The surface this binder covered was a face of β-strands and their connecting loops, with a hydrophobic patch bordered by polar and charged side chains. It belongs to a DUF2116 family Zn-ribbon domain-containing protein from Bacteroidota.

Target sequence: MEKRICLFCNEAINGRSDKKFCSDLCRNAHNNKLNSNENNYVRNLILMLRKNRRILQHVLTTDKITLAKQKLLDLGFNFKYITHTQITRNGHQYNYCFEYGYMLLDSGLVLVVKKQIESEHKS

The starting design was a helical minibinder of 64 residues: MSFEEMFRILRRIVRRNGRMSDEEAEEQARFFLRIFQRMSSQEAQDLFEELQEAYEDQDEAQNQ

This is the structural model for those sequences.
Amino acid sequence: MEKRICLFCNEAINGRSDKKFCSDLCRNAHNNKLNSNENNYVRNLILMLRKNRRILQHVLTTDKITLAKQKLLDLGFNFKYITHTQITRNGHQYNYCFEYGYMLLDSGLVLVVKKQIESEHKS
Amino acid sequence: MSFEEMFRILRRIVRRNGRMSDEEAEEQARFFLRIFQRMSSQEAQDLFEELQEAYEDQDEAQNQ
Repeated sequence: MEKRICLFCNEAINGRSDKKFCSDLCRNAHNNKLNSNENNYVRNLILMLRKNRRILQHVLTTDKITLAKQKLLDLGFNFKYITHTQITRNGHQYNYCFEYGYMLLDSGLVLVVKKQIESEHKS
Repeated sequence: MSFEEMFRILRRIVRRNGRMSDEEAEEQARFFLRIFQRMSSQEAQDLFEELQEAYEDQDEAQNQ
């Protein structure tokens, strides 16, 4: 027998099986708790990563493109937020925001790329 | 090597390795020309070599 428990106050819920809160007061308090500083930090990180991803996607009209680093900055790109890096056999470091990445070049240039999801090639 | 020779080689490399149209490759080549014109011959040569490596190395990274 499964007890249905309010997600905020942990009291038993009466009513429909899809009801998650015992009252509007508890639902509102739960939503306010979700906006805590901890959740805001994680939410902001995800939002910054997604913004960076959209910027790289926007400028990448081809498989690869070289552009000025300043152009990414002007679009609002923040170089502090990446998901991971990849180092090639030649020692070049690519920084990724999900499937879109970039490599810093000399003279204020950036090479932007999209990582292939499948590594297999049909020969 | 002259700037025109570097320009033609880079245009070919970016078109092939960037899989871009002739118009897009021309835009990239004009962008490189502006950059090369503002630097010394040695700086231009160094950047030219970096661009060649980056586009070829990038293909390897994408395939891995």

Every structure and outcome here came from computational prediction, with nothing measured at the bench. All edits were to the binder.

## Candidate 1

We begin in helix 3, with E50->Y/Y55->W/A61->W. E50 lay against target L105 and D106, Y55 hydrogen-bonded to target T66 and touched K64 and L111, and A61 grazed target T88. The candidate ranked far worse. No reliable binding pose emerged, perhaps because the larger rings did not fit.

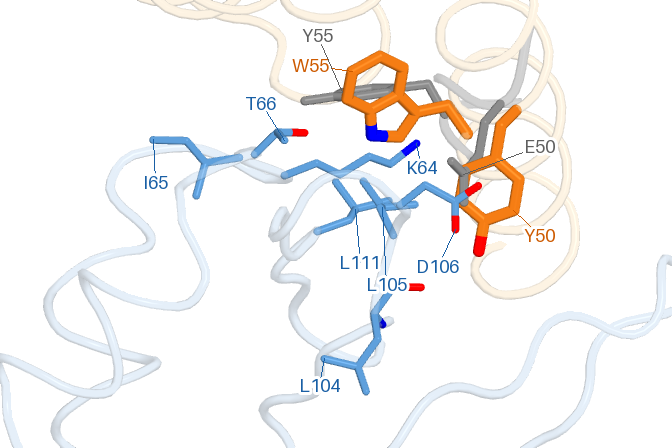
E50->Y/Y55->W overlaid on the earlier pose near target T66, D106 and L111, with old side chains gray, new ones orange and target residues blue. These views use one predicted model apiece and draw its polar contacts as dashes; the text counts only contacts that most of the models share.

## Candidate 2

E24->D/F32->Q changed helix 2, where E24 brushed target T61 and T62 and F32 rested on target T66. It ranked far lower than the start. Its placement was uncertain, and trading a hydrophobic ring for an amide may have contributed.

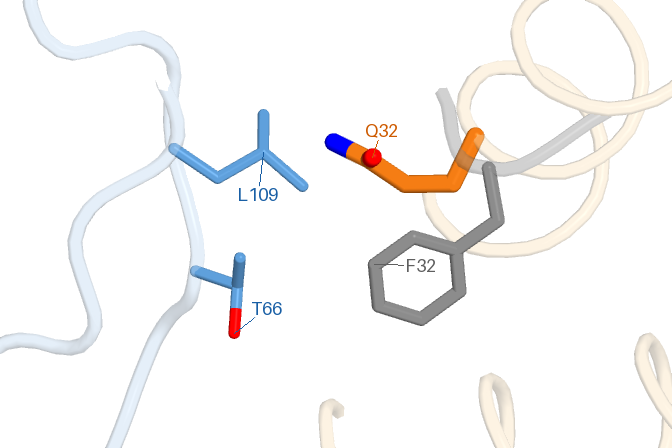
F32->Q overlaid on the earlier pose, beside target T66 and L109.

## Candidate 3

Next came N17->Y/Q58->A. N17, in helix 1, only skimmed target K64, while Q58, in helix 3, leaned on target K64 and V113. This pair ranked far better and was carried forward. Y17 made a backbone hydrogen bond to target K64, A58 still touched that lysine, and binder E60 gained contact with target T88 and R89. The smaller alanine may have let helix 3 settle differently, though neither edit was tested alone.

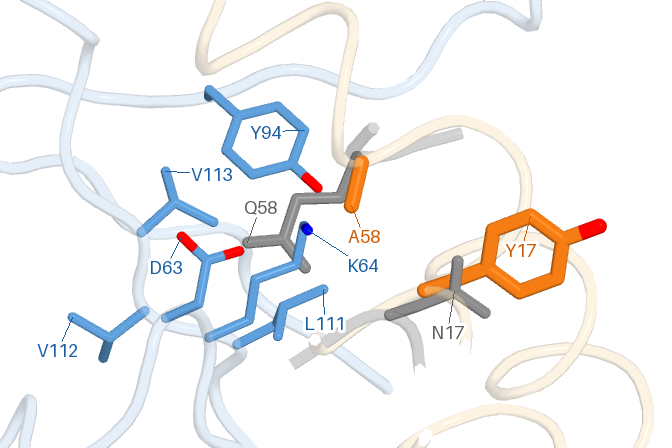
Q58->A/N17->Y near target D63, K64 and V113.

## Candidate 4

In E24->D/A54->S, E24 had rested on target T62, and A54, in helix 3, had lightly touched target H92, Y94, M103, L105 and L111. Against the best design so far, it ranked far worse. The prediction gave no dependable pose. A hydroxyl may suit those largely hydrophobic surroundings poorly, but E24->D, shared with candidate 2, was also suspect.

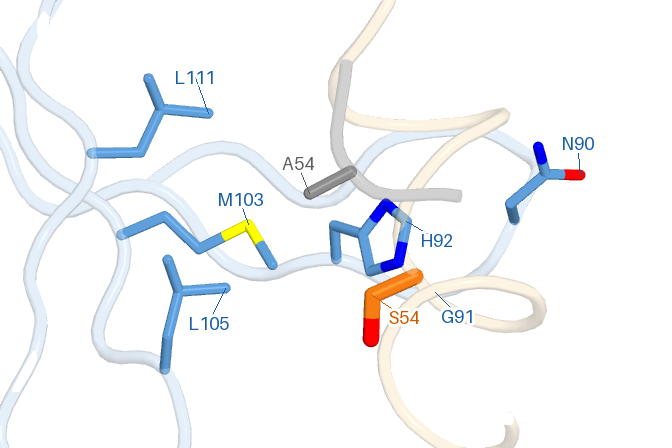
A54->S overlaid on the earlier pose, near target H92, M103 and L105.

## Candidate 5

I35->T/Y55->G replaced helix 2's contact with target L109 and the tyrosine meeting target T66 and L111. The result ranked far lower, with no trustworthy pose. Both edits removed hydrophobic surface, and glycine probably destabilized helix 3 too.

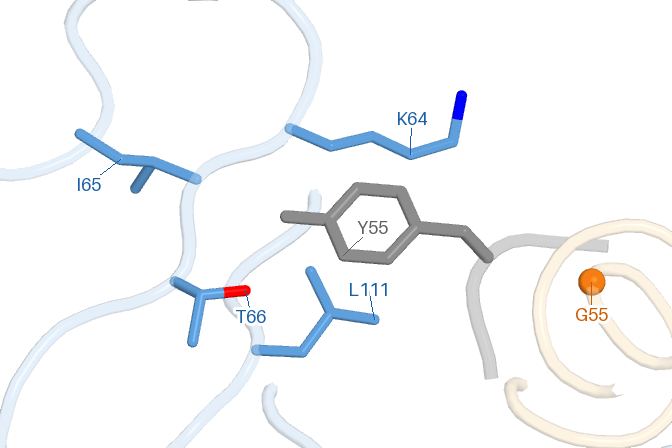
Y55->G overlaid on the earlier pose, by target T66 and L111.

## Candidate 6

Before Y17->F/M20->F/E53->R, Y17's backbone bonded to target K64, loop residue M20 touched target T62, and E53, in helix 3, grazed target H92. The trio ranked far worse. Yet F17 kept its bond, F20 reached target T62 and K64, and R53 remained peripheral, so the contacts leave the drop unexplained.

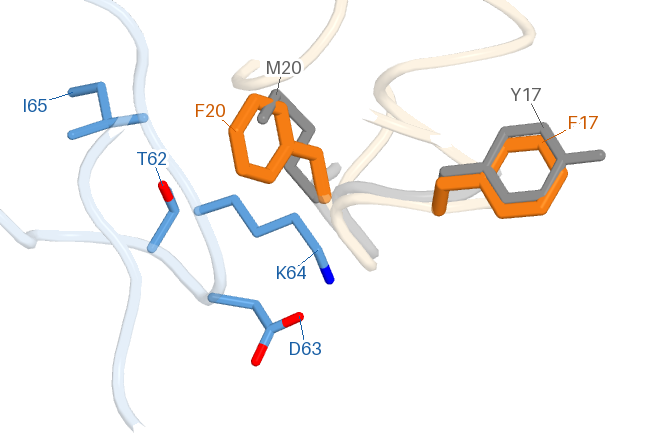
M20->F/Y17->F alongside target T62, D63 and K64.

## Candidate 7

Then came E23->A/E50->Q/L51->I. E23, in helix 2, had no lasting target contact. E50 bonded to the backbone of target D106, close to its negative charge, and L51 brushed target T66 and L105. This candidate ranked higher and became the best design so far.

Q50 kept the bond and packing without the charge, and I51 lightly met target L105 and L109. Binder Y55 regained a bond to the target T66 backbone that candidate 3 had lost. Relief of repulsion is a plausible reason, although the three edits were not separated.

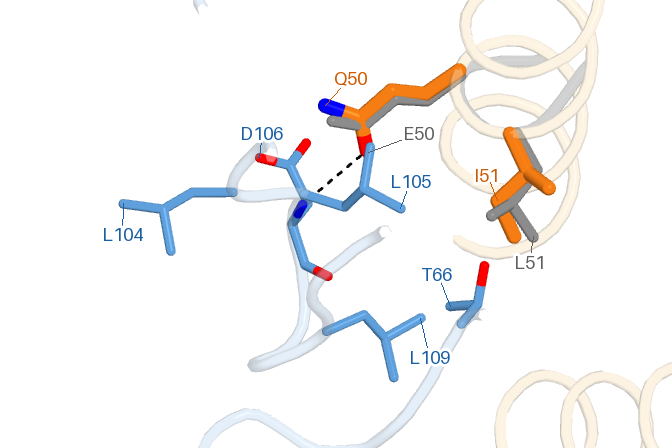
E50->Q/L51->I near target L105, D106 and L109.

## Candidate 8

D57->E/E60->A altered helix 3. D57 hydrogen-bonded to target T88, N90 and H92, while E60 formed a salt bridge with target R89 and a backbone bond to Q86. It ranked worse. E57 kept the same partners but A60 had no steady ones, making the loss of glutamate 60 the likelier cause.

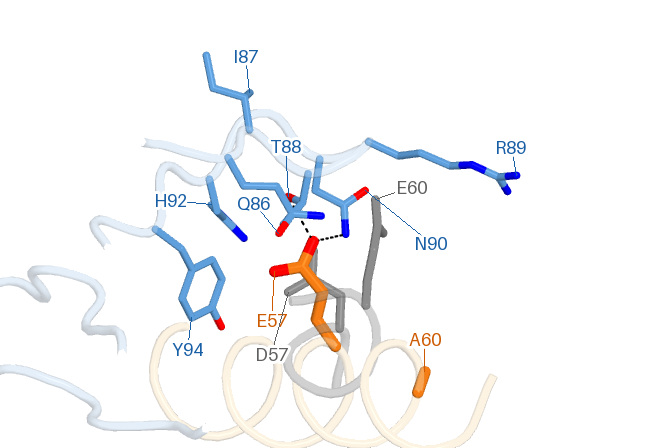
D57->E/E60->A by target T88, R89, N90 and H92.

## Candidate 9

With Q28->W/E60->K/A61->P, the old contacts were Q28, in helix 2, on target T66, E60 on target R89, and A61 on target Y94 and Y96. The design ranked far lower and could not be placed with confidence. Added bulk, a positive charge near arginine and a helix-breaking proline were all possible causes.

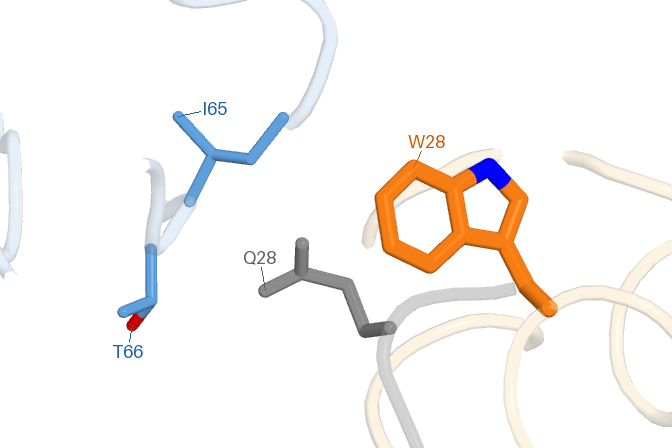
Q28->W overlaid on the earlier pose, beside target I65 and T66.

## Candidate 10

G18->D/A58->P/A61->G replaced a glycine bonded backbone to backbone with target D63, and the alanines touching target K64 and Y94. This one ranked far worse. D18 lost the bond, and neither P58 nor G61 held a steady contact. Proline and glycine likely disturbed the end of helix 3.

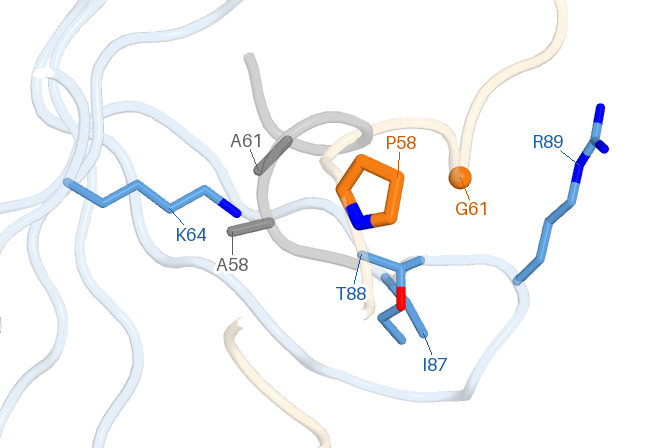
A61->G/A58->P near target K64, T88 and R89, with the old binder overlaid on the new pose.

## Candidate 11

In R19->Y/L47->F/D57->E, loop residue R19 had salt-bridged target D63, L47 in helix 3 had touched target D106 and L109, and D57 had bonded to target T88, N90 and H92. It ranked far lower. F47 and E57 kept their partners, but Y19 could not form the salt bridge, and binder E60 let go of target Q86 and T88. Either loss may have mattered.

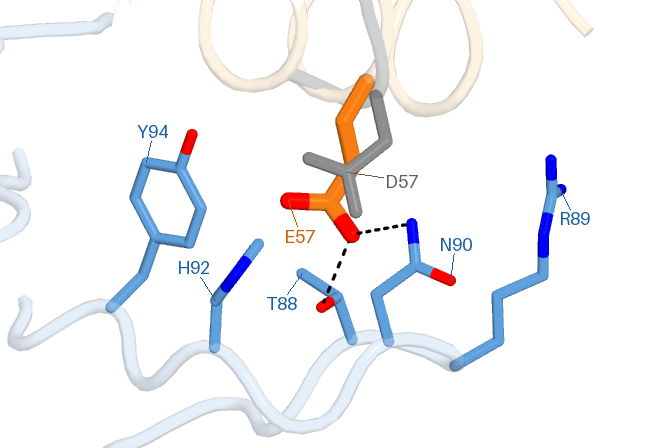
D57->E beside target T88, N90 and H92.

## Candidate 12

Q28->M/E60->R replaced the amide bonded to target T66's backbone and the acid paired with target R89. The pair ranked far worse. M28 touched target I65 and T66 without hydrogen bonding, and R60 merely grazed target N90, plausibly repelled by R89.

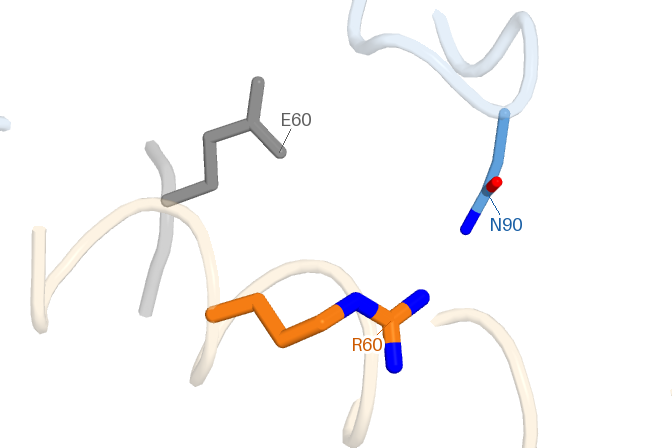
E60->R near target N90, with the old binder overlaid on the new pose.

## Candidate 13

M20->Q/I35->V/E60->R changed the residues meeting target T62, L109 and R89, respectively. It ranked lower. Q20 added a bond to target K64's backbone and V35 still reached target L109, but R60 again lacked the salt bridge, the likeliest cost.

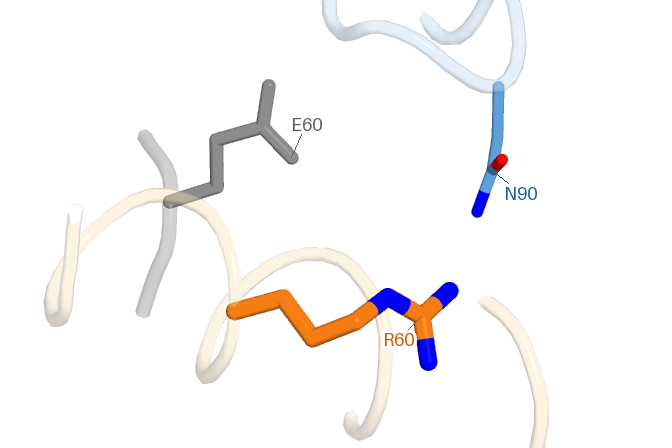
E60->R and target N90, with the old binder superimposed on the new pose.

## Candidate 14

For A54->Q/Q64->L, A54 had sat on target M103, and the binder's terminal Q64 had skimmed target Q86, K115 and Q116. The candidate ranked far worse. Q54 bonded to target H92 and L64 touched target Q86, but binder D57 lost its packing against H92 and binder E60 its bond to Q86. Glutamine may have crowded a site suited to something small and nonpolar.

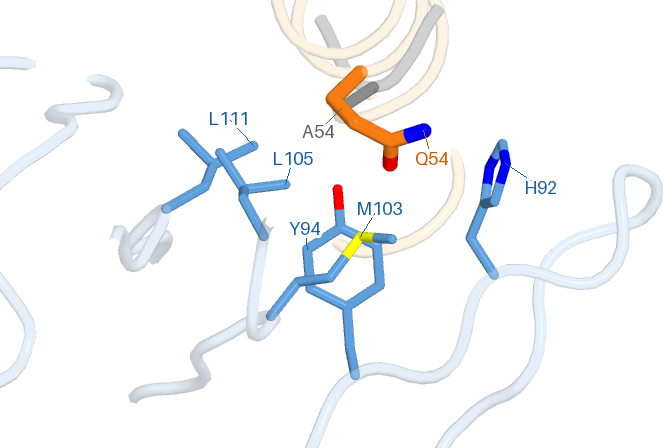
A54->Q among target H92, M103 and L105.

## Candidate 15

Q28->H/Y55->M exchanged side chains that both hydrogen-bonded to target T66. It ranked far lower. No convincing pose appeared, possibly because methionine lacks tyrosine's hydroxyl and histidine has a different reach from glutamine.

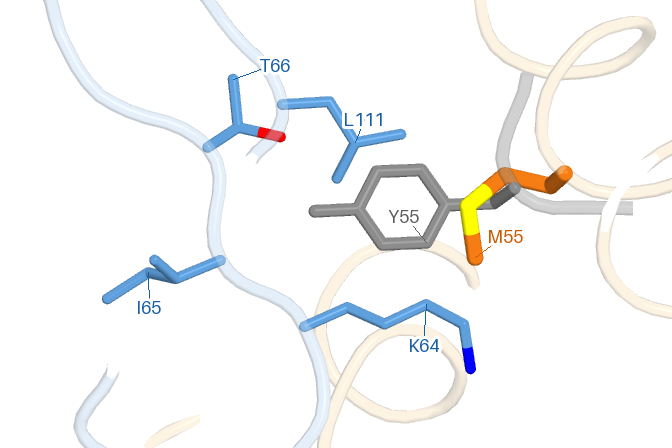
Y55->M overlaid on the earlier pose, near target T66 and L111.

## Candidate 16

Y17->F/E24->H involved the backbone bond to target K64 and the contact with target T62. It ranked about the same and was not kept. Both contacts survived, although binder G18 lost its bond to target D63. Tyrosine's hydroxyl seemed dispensable, which suggests that candidate 6 suffered from its other edits.

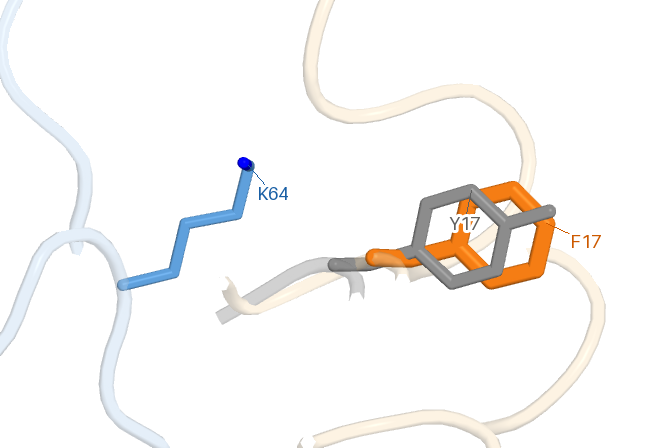
Y17->F beside target K64.

## The design and its target

The overall best was candidate 7, carrying N17->Y/E23->A/E50->Q/L51->I/Q58->A. It ranked far higher than the start, with a confidently predicted interface.

Final sequence: MSFEEMFRILRRIVRRYGRMSDAEAEEQARFFLRIFQRMSSQEAQDLFEQIQEAYEDADEAQNQ

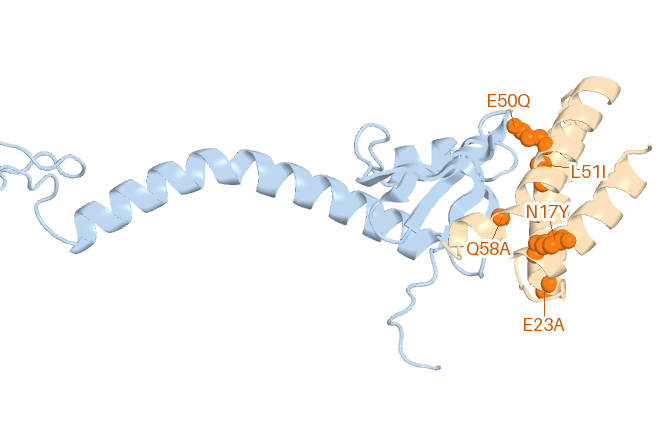
The whole final complex, with the target pale blue, the binder pale orange and side chains differing from the start as orange spheres.

Since edits always came in groups, the advice for single positions is inferred. The predictions favored hydrophobic binder residues F31, F32, I35 and L47 around target L109, and a small alanine at 54 against target M103. At target T66, they favored the hydrogen-bonding side chains of binder Q28 and Y55.

Around that core, they favored matched charges: binder R19 with target D63, E60 with target R89, and neutral Q50 beside target D106. Binder D57 supplied hydrogen bonds to target T88, N90 and H92, while aromatic residue 17 and small A58 accompanied the largest gain, near target K64.

The predictions argued against positive charge at binder position 60, polar residues at 54, replacing Q28 or Y55, and putting proline or glycine into helix 3.